# Reshaping a nanobody against a MarR family regulator

A tryptophan on one of the target's helices offers its broad ring to a binder, amid aliphatic and charged neighbors. The target is a DNA-binding MarR family transcriptional regulator from Actinomycetes.

Target sequence: MTTRWLDQDERAVWMRLQVIGEWLPNAVEAQLRRDAGLTRYEYYVLVILSESPDRSRLMSDLAAATNGSLSRLSHAAAKLEANGFITRDFAPGQRRSTMATLTEEGWRKLVDAAPGHVENVRQLLFDRLTPEQTKALLDALDPLFGPGWQVRVGLPPNC

Starting nanobody: QVQLQESGGGLVQAGGSLRLSCAASGSTSSISWMGWYRQAPGKLRELVAAINRYGSTIYADSVKGRFTISRDNAKNTVYLQMNSLKAEDTAVYYCNAVTLLFGLLQAYWGQGTQVTVSS

The predicted pose of the binder on its target:
């Protein structure tokens, strides 16, 4: 079997994608920490709770939904609760299960963080691209995803 | 894009009632929360009430027990029933919709409707 080595353009694209894959999440977290006092994980915990019935989830379900360990979630939850953004109580009828619930202040925090978060995304990416480049990037990225990928990652189907 | 069309504002005497409506159109399947904010002259816009797609509600303390938010998912419409109105409820009321796209929040706003409560 002969190795199909990458050409010059393919290596250049690959290198940029690898750098973006590290740099972009870190830049998003830096802005959230600076402007909202939240890590990306803490922010996402609030998002998942806001999308939940009664704004509540069992801690085990929340850890799974946020793709985190229960230990990581417990650490984040302690901070969020100390700030008044969530509460934790024993689940009704389940003595070993804890329920996390988004408070009104937590919801307000989530919504108040949105303008700064959106502005950061614009500054990181879309202010640096022409509309034509943005469309070309979308066209180049779409073939990398299989059908139904939006649903698999919790996005609307025409996103 | 989500477009919001408000109705139902007006002049009412203290102790009276009004019902605000807000119909959403466009890309409505991604809406997670709808609600109402209000802004009195010289004050910051403040949350009044919000409702998520499952019917869970949040109210400002100042309106609890007097205002009720409800949602008709078939019509993509939210309603704010405002009872026992007070002079301090006088404000422009703005409909709001929030989408959550993998943690990327986008907010949409209506043009606002004036509610005036006379003594």

All structures and outcomes here come from comparing computed models, not from measurement. Each variant modifies the working design, meaning the best so far, and changed residues always belong to the binder.

## p.Ala107Gln

The binder's Ala107, in CDR3, makes no steady contact with the target. Does a longer, polar side chain matter here?

The variant ranks better and becomes the working design. Gln107 only grazes target Val111, and binder Arg53 loses its salt bridge to target Glu51, so the contacts do not explain the gain.

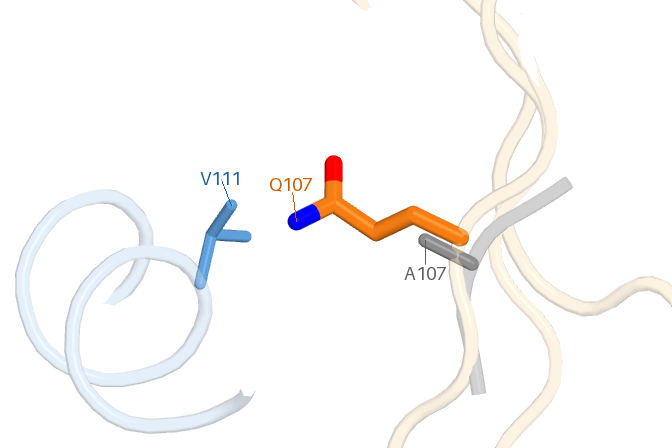
The p.Ala107Gln change near target Val111, with the old side chain gray, the new one orange and target residues blue. Dashes in these pictures mark polar contacts in a single prediction; the text counts only contacts that most of the models share.

## p.Tyr54Phe

Tyr54 in CDR2 rests against the target's loop residues Ser52 and Pro53. What does removing its hydroxyl do?

The ranking hardly moves, and tyrosine stays. Phe54 covers the same residues plus target Glu51, and the binder's Arg53 salt bridge returns. The hydroxyl appears dispensable.

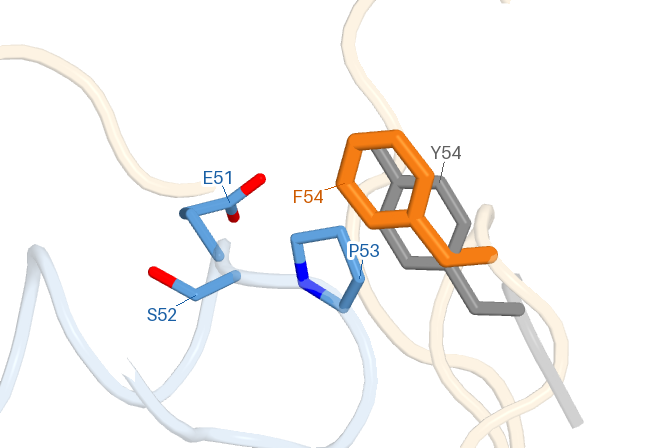
The p.Tyr54Phe change beside target Glu51, Ser52 and Pro53.

## p.Ser56Asn + p.Thr57Ser + p.Tyr59Met + p.Leu104Phe

In CDR2, Ser56 lies against target Asp54 and hydrogen-bonds to target Arg55, while Thr57 and Tyr59 brush target Arg55 and Glu104, respectively. Leu104 in CDR3 skims target His117, Val118 and Val121. How does replacing all four fare?

The calculation strongly disfavors the set, which is dropped. The binder cannot be placed reliably, and no single change can be blamed.

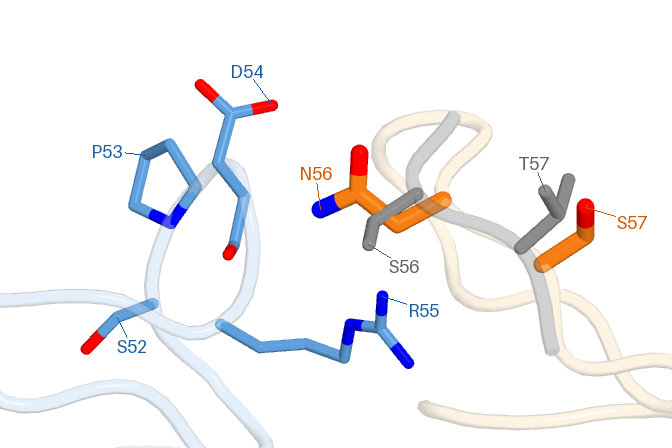
The p.Ser56Asn + p.Thr57Ser changes beside target Ser52 through Arg55.

## p.Arg53His + p.Leu104Gln

Arg53 in CDR2 just reaches target Glu51, and Leu104 lightly meets target His117, Val118 and Val121. What happens when both are exchanged?

This pair ranks far worse and is discarded, with no dependable binding geometry. A polar glutamine may suit the target's valines poorly, but its effect is not isolated.

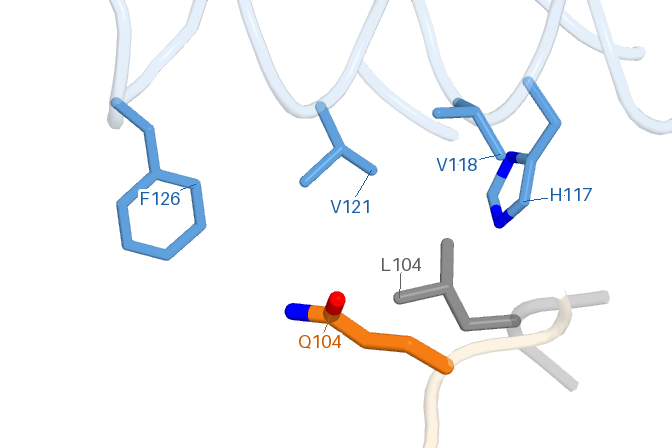
The p.Leu104Gln change, overlaid on the earlier design's pose, near target His117, Val118, Val121 and Phe126.

## p.Ser56Asp

Ser56 touches target Asp54 while hydrogen-bonding to target Arg55. How does a negative charge fit beside these opposite charges?

It is predicted to weaken binding greatly, so serine stays. No trustworthy complex emerges. Repulsion from target Asp54 is plausible, as is crowding in a space suited to serine.

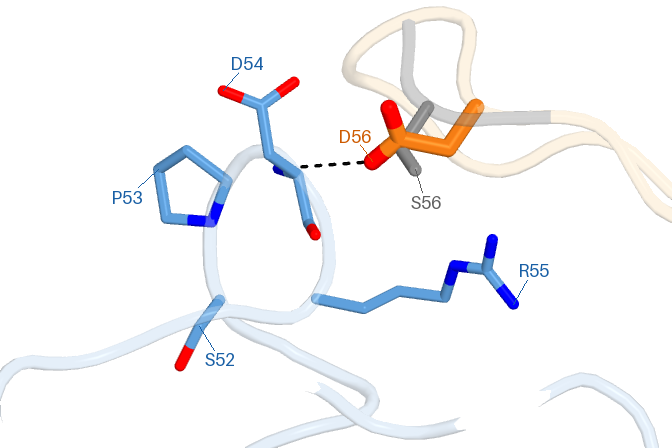
The p.Ser56Asp change near target Asp54 and Arg55.

## p.Trp33Phe

Trp33 in CDR1 hydrogen-bonds to the backbone of target Ser50 and leans on target Arg55 and Trp107. What follows from a smaller aromatic ring?

The predicted effect is large and negative, and tryptophan is retained. The variant's placement is uncertain, but phenylalanine lacks both the indole NH and some ring surface, and either loss could matter.

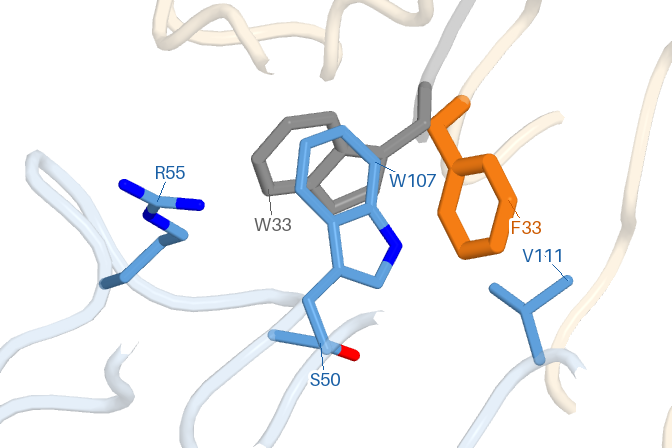
The p.Trp33Phe change among target Ser50, Arg55, Trp107 and Val111.

## p.Leu101Arg

Leu101 in CDR3 nestles against Leu155, Pro156 and Cys159 in the target's tail. How does arginine compare?

It ranks worse and is not kept. Arg101 merely brushes target Asn158. Although the binder's Arg53 salt bridge returns and its Phe102 meets target Cys159, the lost nonpolar packing probably costs more.

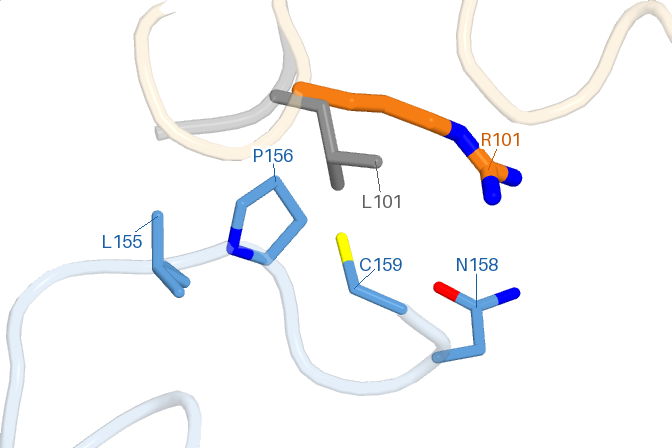
The p.Leu101Arg change beside target Leu155, Pro156, Asn158 and Cys159.

## p.Gly103Leu

Gly103 in CDR3 hydrogen-bonds through its backbone to target Tyr43. What comes of adding a side chain?

Leucine is computed to be favorable and joins the working design. It settles against target Arg40, Tyr43 and Tyr44, its backbone now bonds to target His117, and binder Arg53 regains its salt bridge. Covering the tyrosine-rich helical surface likely supplies the benefit.

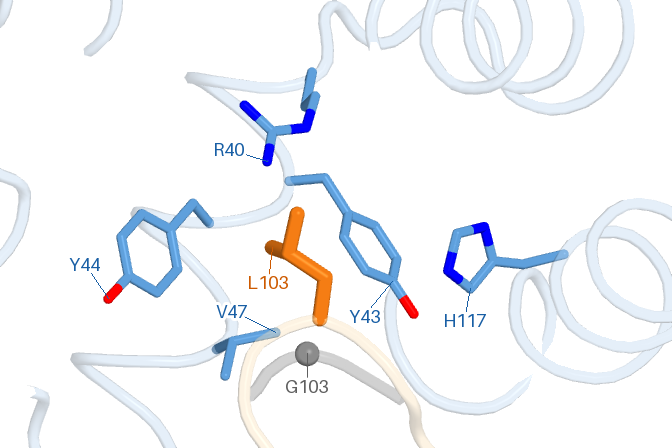
The p.Gly103Leu change among target Arg40, Tyr43, Tyr44, Val47 and His117.

## p.Arg53Lys + p.Ser56His + p.Leu104Tyr + p.Leu105Trp

Arg53 pairs with target Glu51, and Ser56 engages target Asp54 and Arg55. In CDR3, Leu104 skims the target around Val118, while Leu105 sits against target Leu110, Val111 and Ala114. How are these mostly bulkier replacements received?

The variant ranks far worse and is set aside. Without a credible pose the cause stays open, though crowding at binder position 56, 104 or 105 is possible.

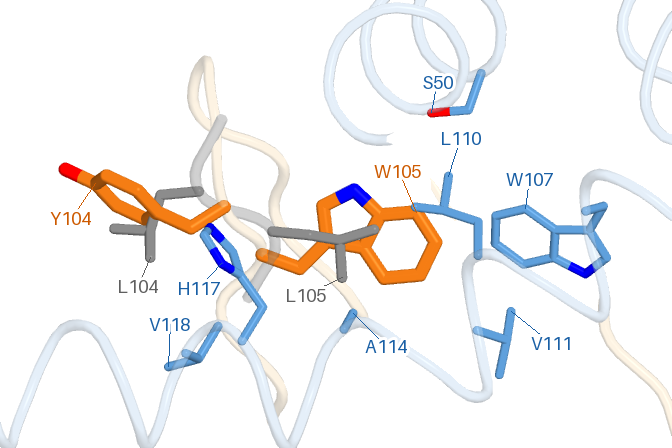
The p.Leu104Tyr + p.Leu105Trp changes near target Leu110, Val111, Ala114, His117 and Val118.

## p.Ser30Thr + p.Asn52Asp + p.Ile58Trp + p.Phe102Lys

Ser30 in CDR1 grazes target Pro156. In CDR2, Asn52 hydrogen-bonds to the target backbone at Ser50 and Ser52, and Ile58 contacts target Arg55, Glu104 and Trp107. Phe102 in CDR3 rests on target Tyr44. What is the combined effect?

The combination is computed to be highly unfavorable and is rejected, its binding mode unresolved. Aspartate cannot donate hydrogen bonds as asparagine does, which is one possible cause among several.

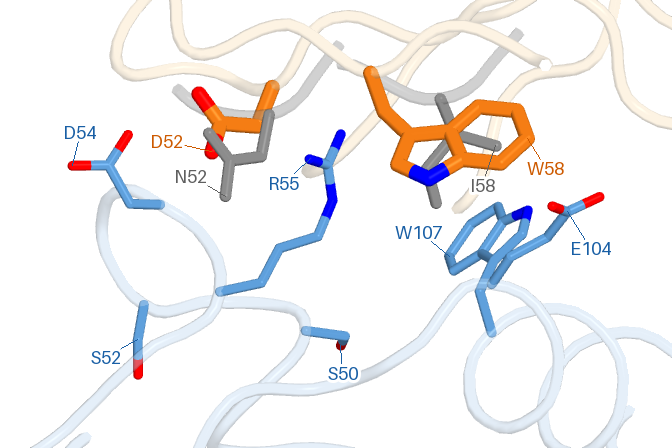
The p.Asn52Asp + p.Ile58Trp changes near target Ser50, Ser52, Arg55, Glu104 and Trp107.

## p.Thr57Ala + p.Leu101Tyr

Thr57 bonds to target Arg55 through its backbone, and Leu101 lies along the target's tail. How do a smaller residue and an aromatic one fare?

Together they are predicted to strengthen binding, and both carry forward. Ala57 preserves the backbone bond, and Tyr101 contacts target Cys159. Binder Leu100 gains contact with target Val47, and binder Leu103 a backbone bond to target Tyr43. CDR3 may be seated better, but neither change earns the credit alone.

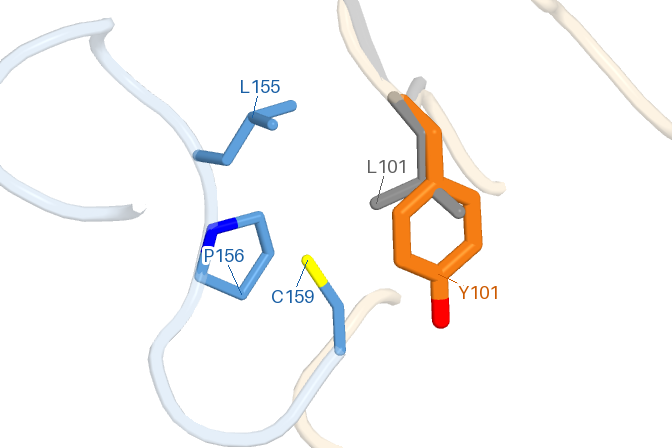
The p.Leu101Tyr change beside target Leu155, Pro156 and Cys159.

## p.Val98Tyr + p.Phe102Glu

In CDR3, Val98 touches target Trp107 and Phe102 touches target Tyr44. What if one gains a ring and the other trades its ring for a charge?

The predicted effect is negative, so neither is kept. Tyr98 reaches target Trp107 and Val111, and binder Leu47 and Ala50 also meet that tryptophan, but Glu102 scarcely reaches Tyr44. A charge in largely nonpolar surroundings may outweigh the added packing.

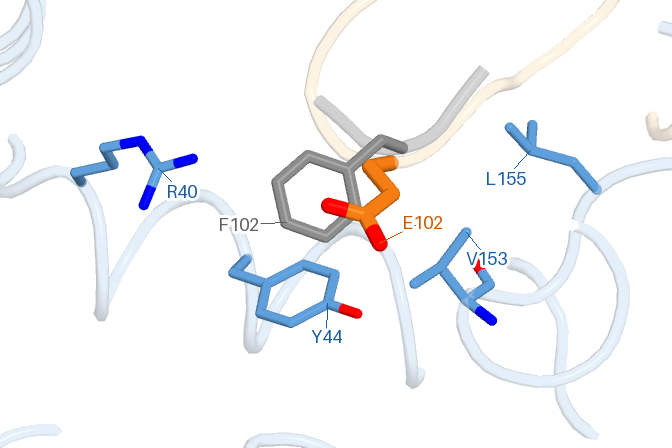
The p.Phe102Glu change among target Arg40, Tyr44, Val153 and Leu155.

## p.Tyr54His

Tyr54 now lies across target Glu51, Ser52 and Pro53. Does a smaller, more polar ring make a difference?

The two rank about level, leaving the working design unchanged. His54 hydrogen-bonds to the backbone of target Glu51 and still covers Ser52 and Pro53. Binder Ala57 loses its backbone bond, while binder Leu47 and Ala50 replace Val98 against target Trp107. These shifts may cancel.

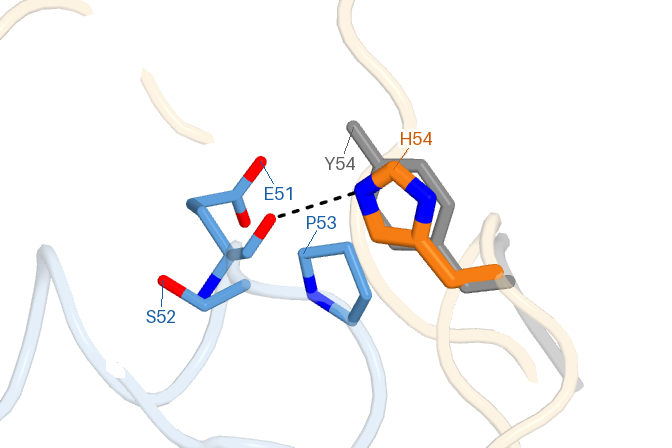
The p.Tyr54His change beside target Glu51, Ser52 and Pro53.

## p.Tyr59Arg

Tyr59 makes glancing contact with target Glu104. What does a positive charge do near this acid?

The calculation is essentially indifferent, and tyrosine remains. Binder Leu47 and Ala50 again replace Val98 against target Trp107. Arg59 forms no salt bridge, apparently staying too peripheral to matter.

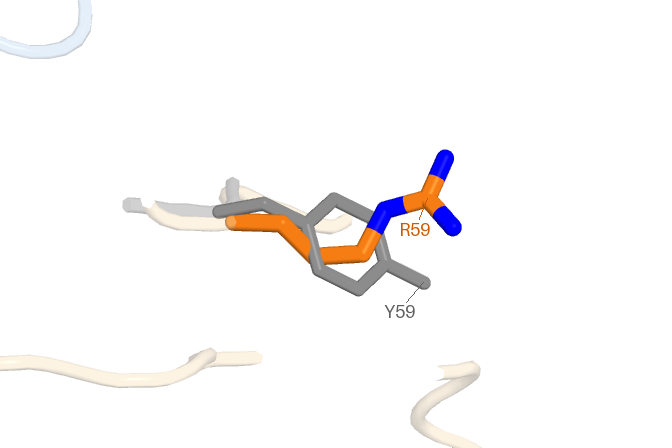
The p.Tyr59Arg change, with no target residue close enough to draw.

## p.Tyr54His + p.Val98Ile + p.Leu100Phe + p.Phe102Gly

Tyr54 covers target Glu51 through Pro53. In CDR3, Val98 meets target Trp107, Leu100 meets target Val47 and Glu51, and Phe102 meets target Tyr44. How does this redistribution of bulk fare?

It is favored by the calculation and becomes the working design. Phe100 keeps leucine's partners and adds target Leu110, His54 bonds to the target's Glu51 backbone, and Ile98 and Gly102 make only faint contacts. Binder Ser32 gains packing against target Glu51, as do binder Leu47 and Ala50 against target Trp107. The binder's Arg53 salt bridge and Leu103's bond to target Tyr43 disappear. Phenylalanine's reach may help, but only histidine has been tried alone, with little effect.

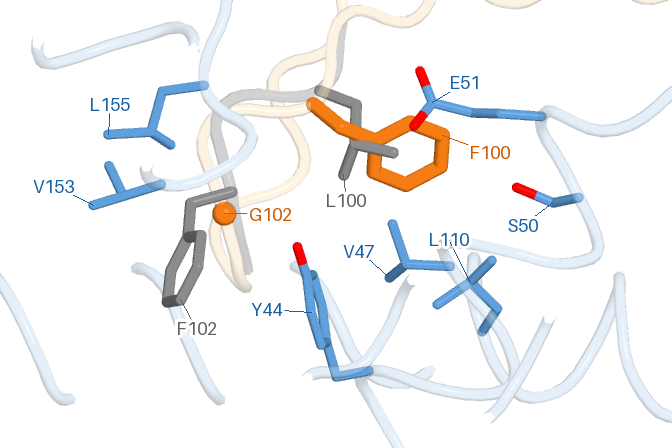
The p.Leu100Phe + p.Phe102Gly changes near target Tyr44, Val47, Glu51, Leu110 and Leu155.

## p.Ser30Asn

Ser30 now rests against target Pro156. What does an amide do here?

The predicted effect is negligible, and serine stays. Asn30 keeps the proline contact, suggesting a tolerant position, although binder Ser32 loses its hydrogen bond to target Glu51 and binder Leu104 its packing against target His117.

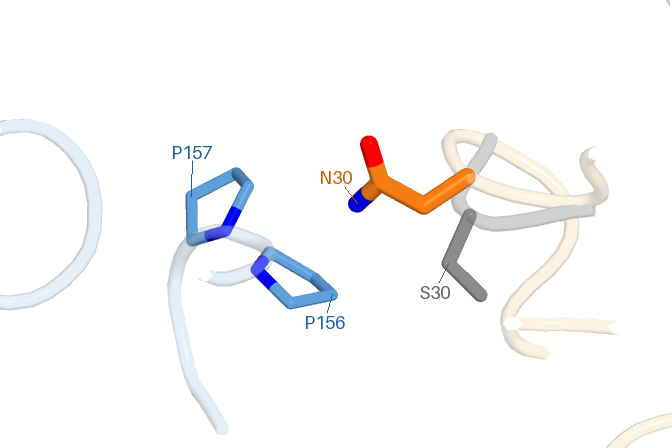
The p.Ser30Asn change beside target Pro156 and Pro157.

## What this target wants

The best design carries p.Tyr54His + p.Thr57Ala + p.Val98Ile + p.Leu100Phe + p.Leu101Tyr + p.Phe102Gly + p.Gly103Leu + p.Ala107Gln. It ranks far better than the start, with a confidently modelled interface.

Final sequence: QVQLQESGGGLVQAGGSLRLSCAASGSTSSISWMGWYRQAPGKLRELVAAINRHGSAIYADSVKGRFTISRDNAKNTVYLQMNSLKAEDTAVYYCNAITFYGLLLQQYWGQGTQVTVSS

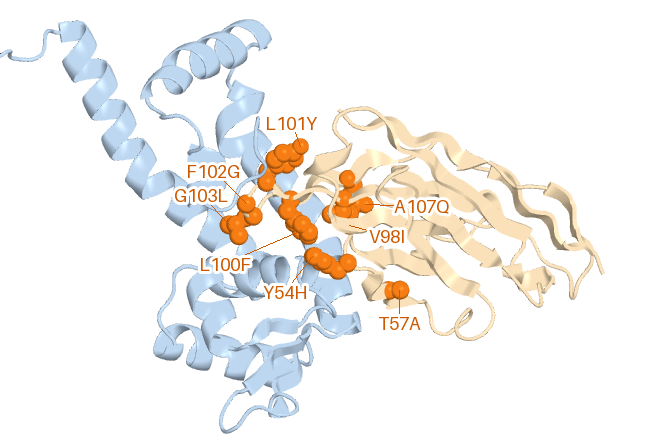
The final complex, with the target pale blue, the binder pale orange and side chains that differ from the start as orange spheres.

The predictions favor a binder that surrounds the target's Trp107 with nonpolar surface, here from its own Trp33, Leu47, Ala50 and Ile58. Along target Ser50 to Arg55, they favor keeping the uncharged hydrogen-bonding groups of binder Trp33, Asn52 and Ser56, while binder position 54 accepts several rings.

In CDR3, they favor hydrophobic coverage of the target's helices by Phe100, Leu103, Leu104 and Leu105, with the clearest evidence for Leu103. Binder position 101 suits a large, uncharged residue facing the target's tail.

They argue against phenylalanine at binder position 33, aspartate at 56 and arginine at 101. Charge at 102 and extra bulk at 58, 104 or 105 also look risky, though that evidence comes only from combined changes.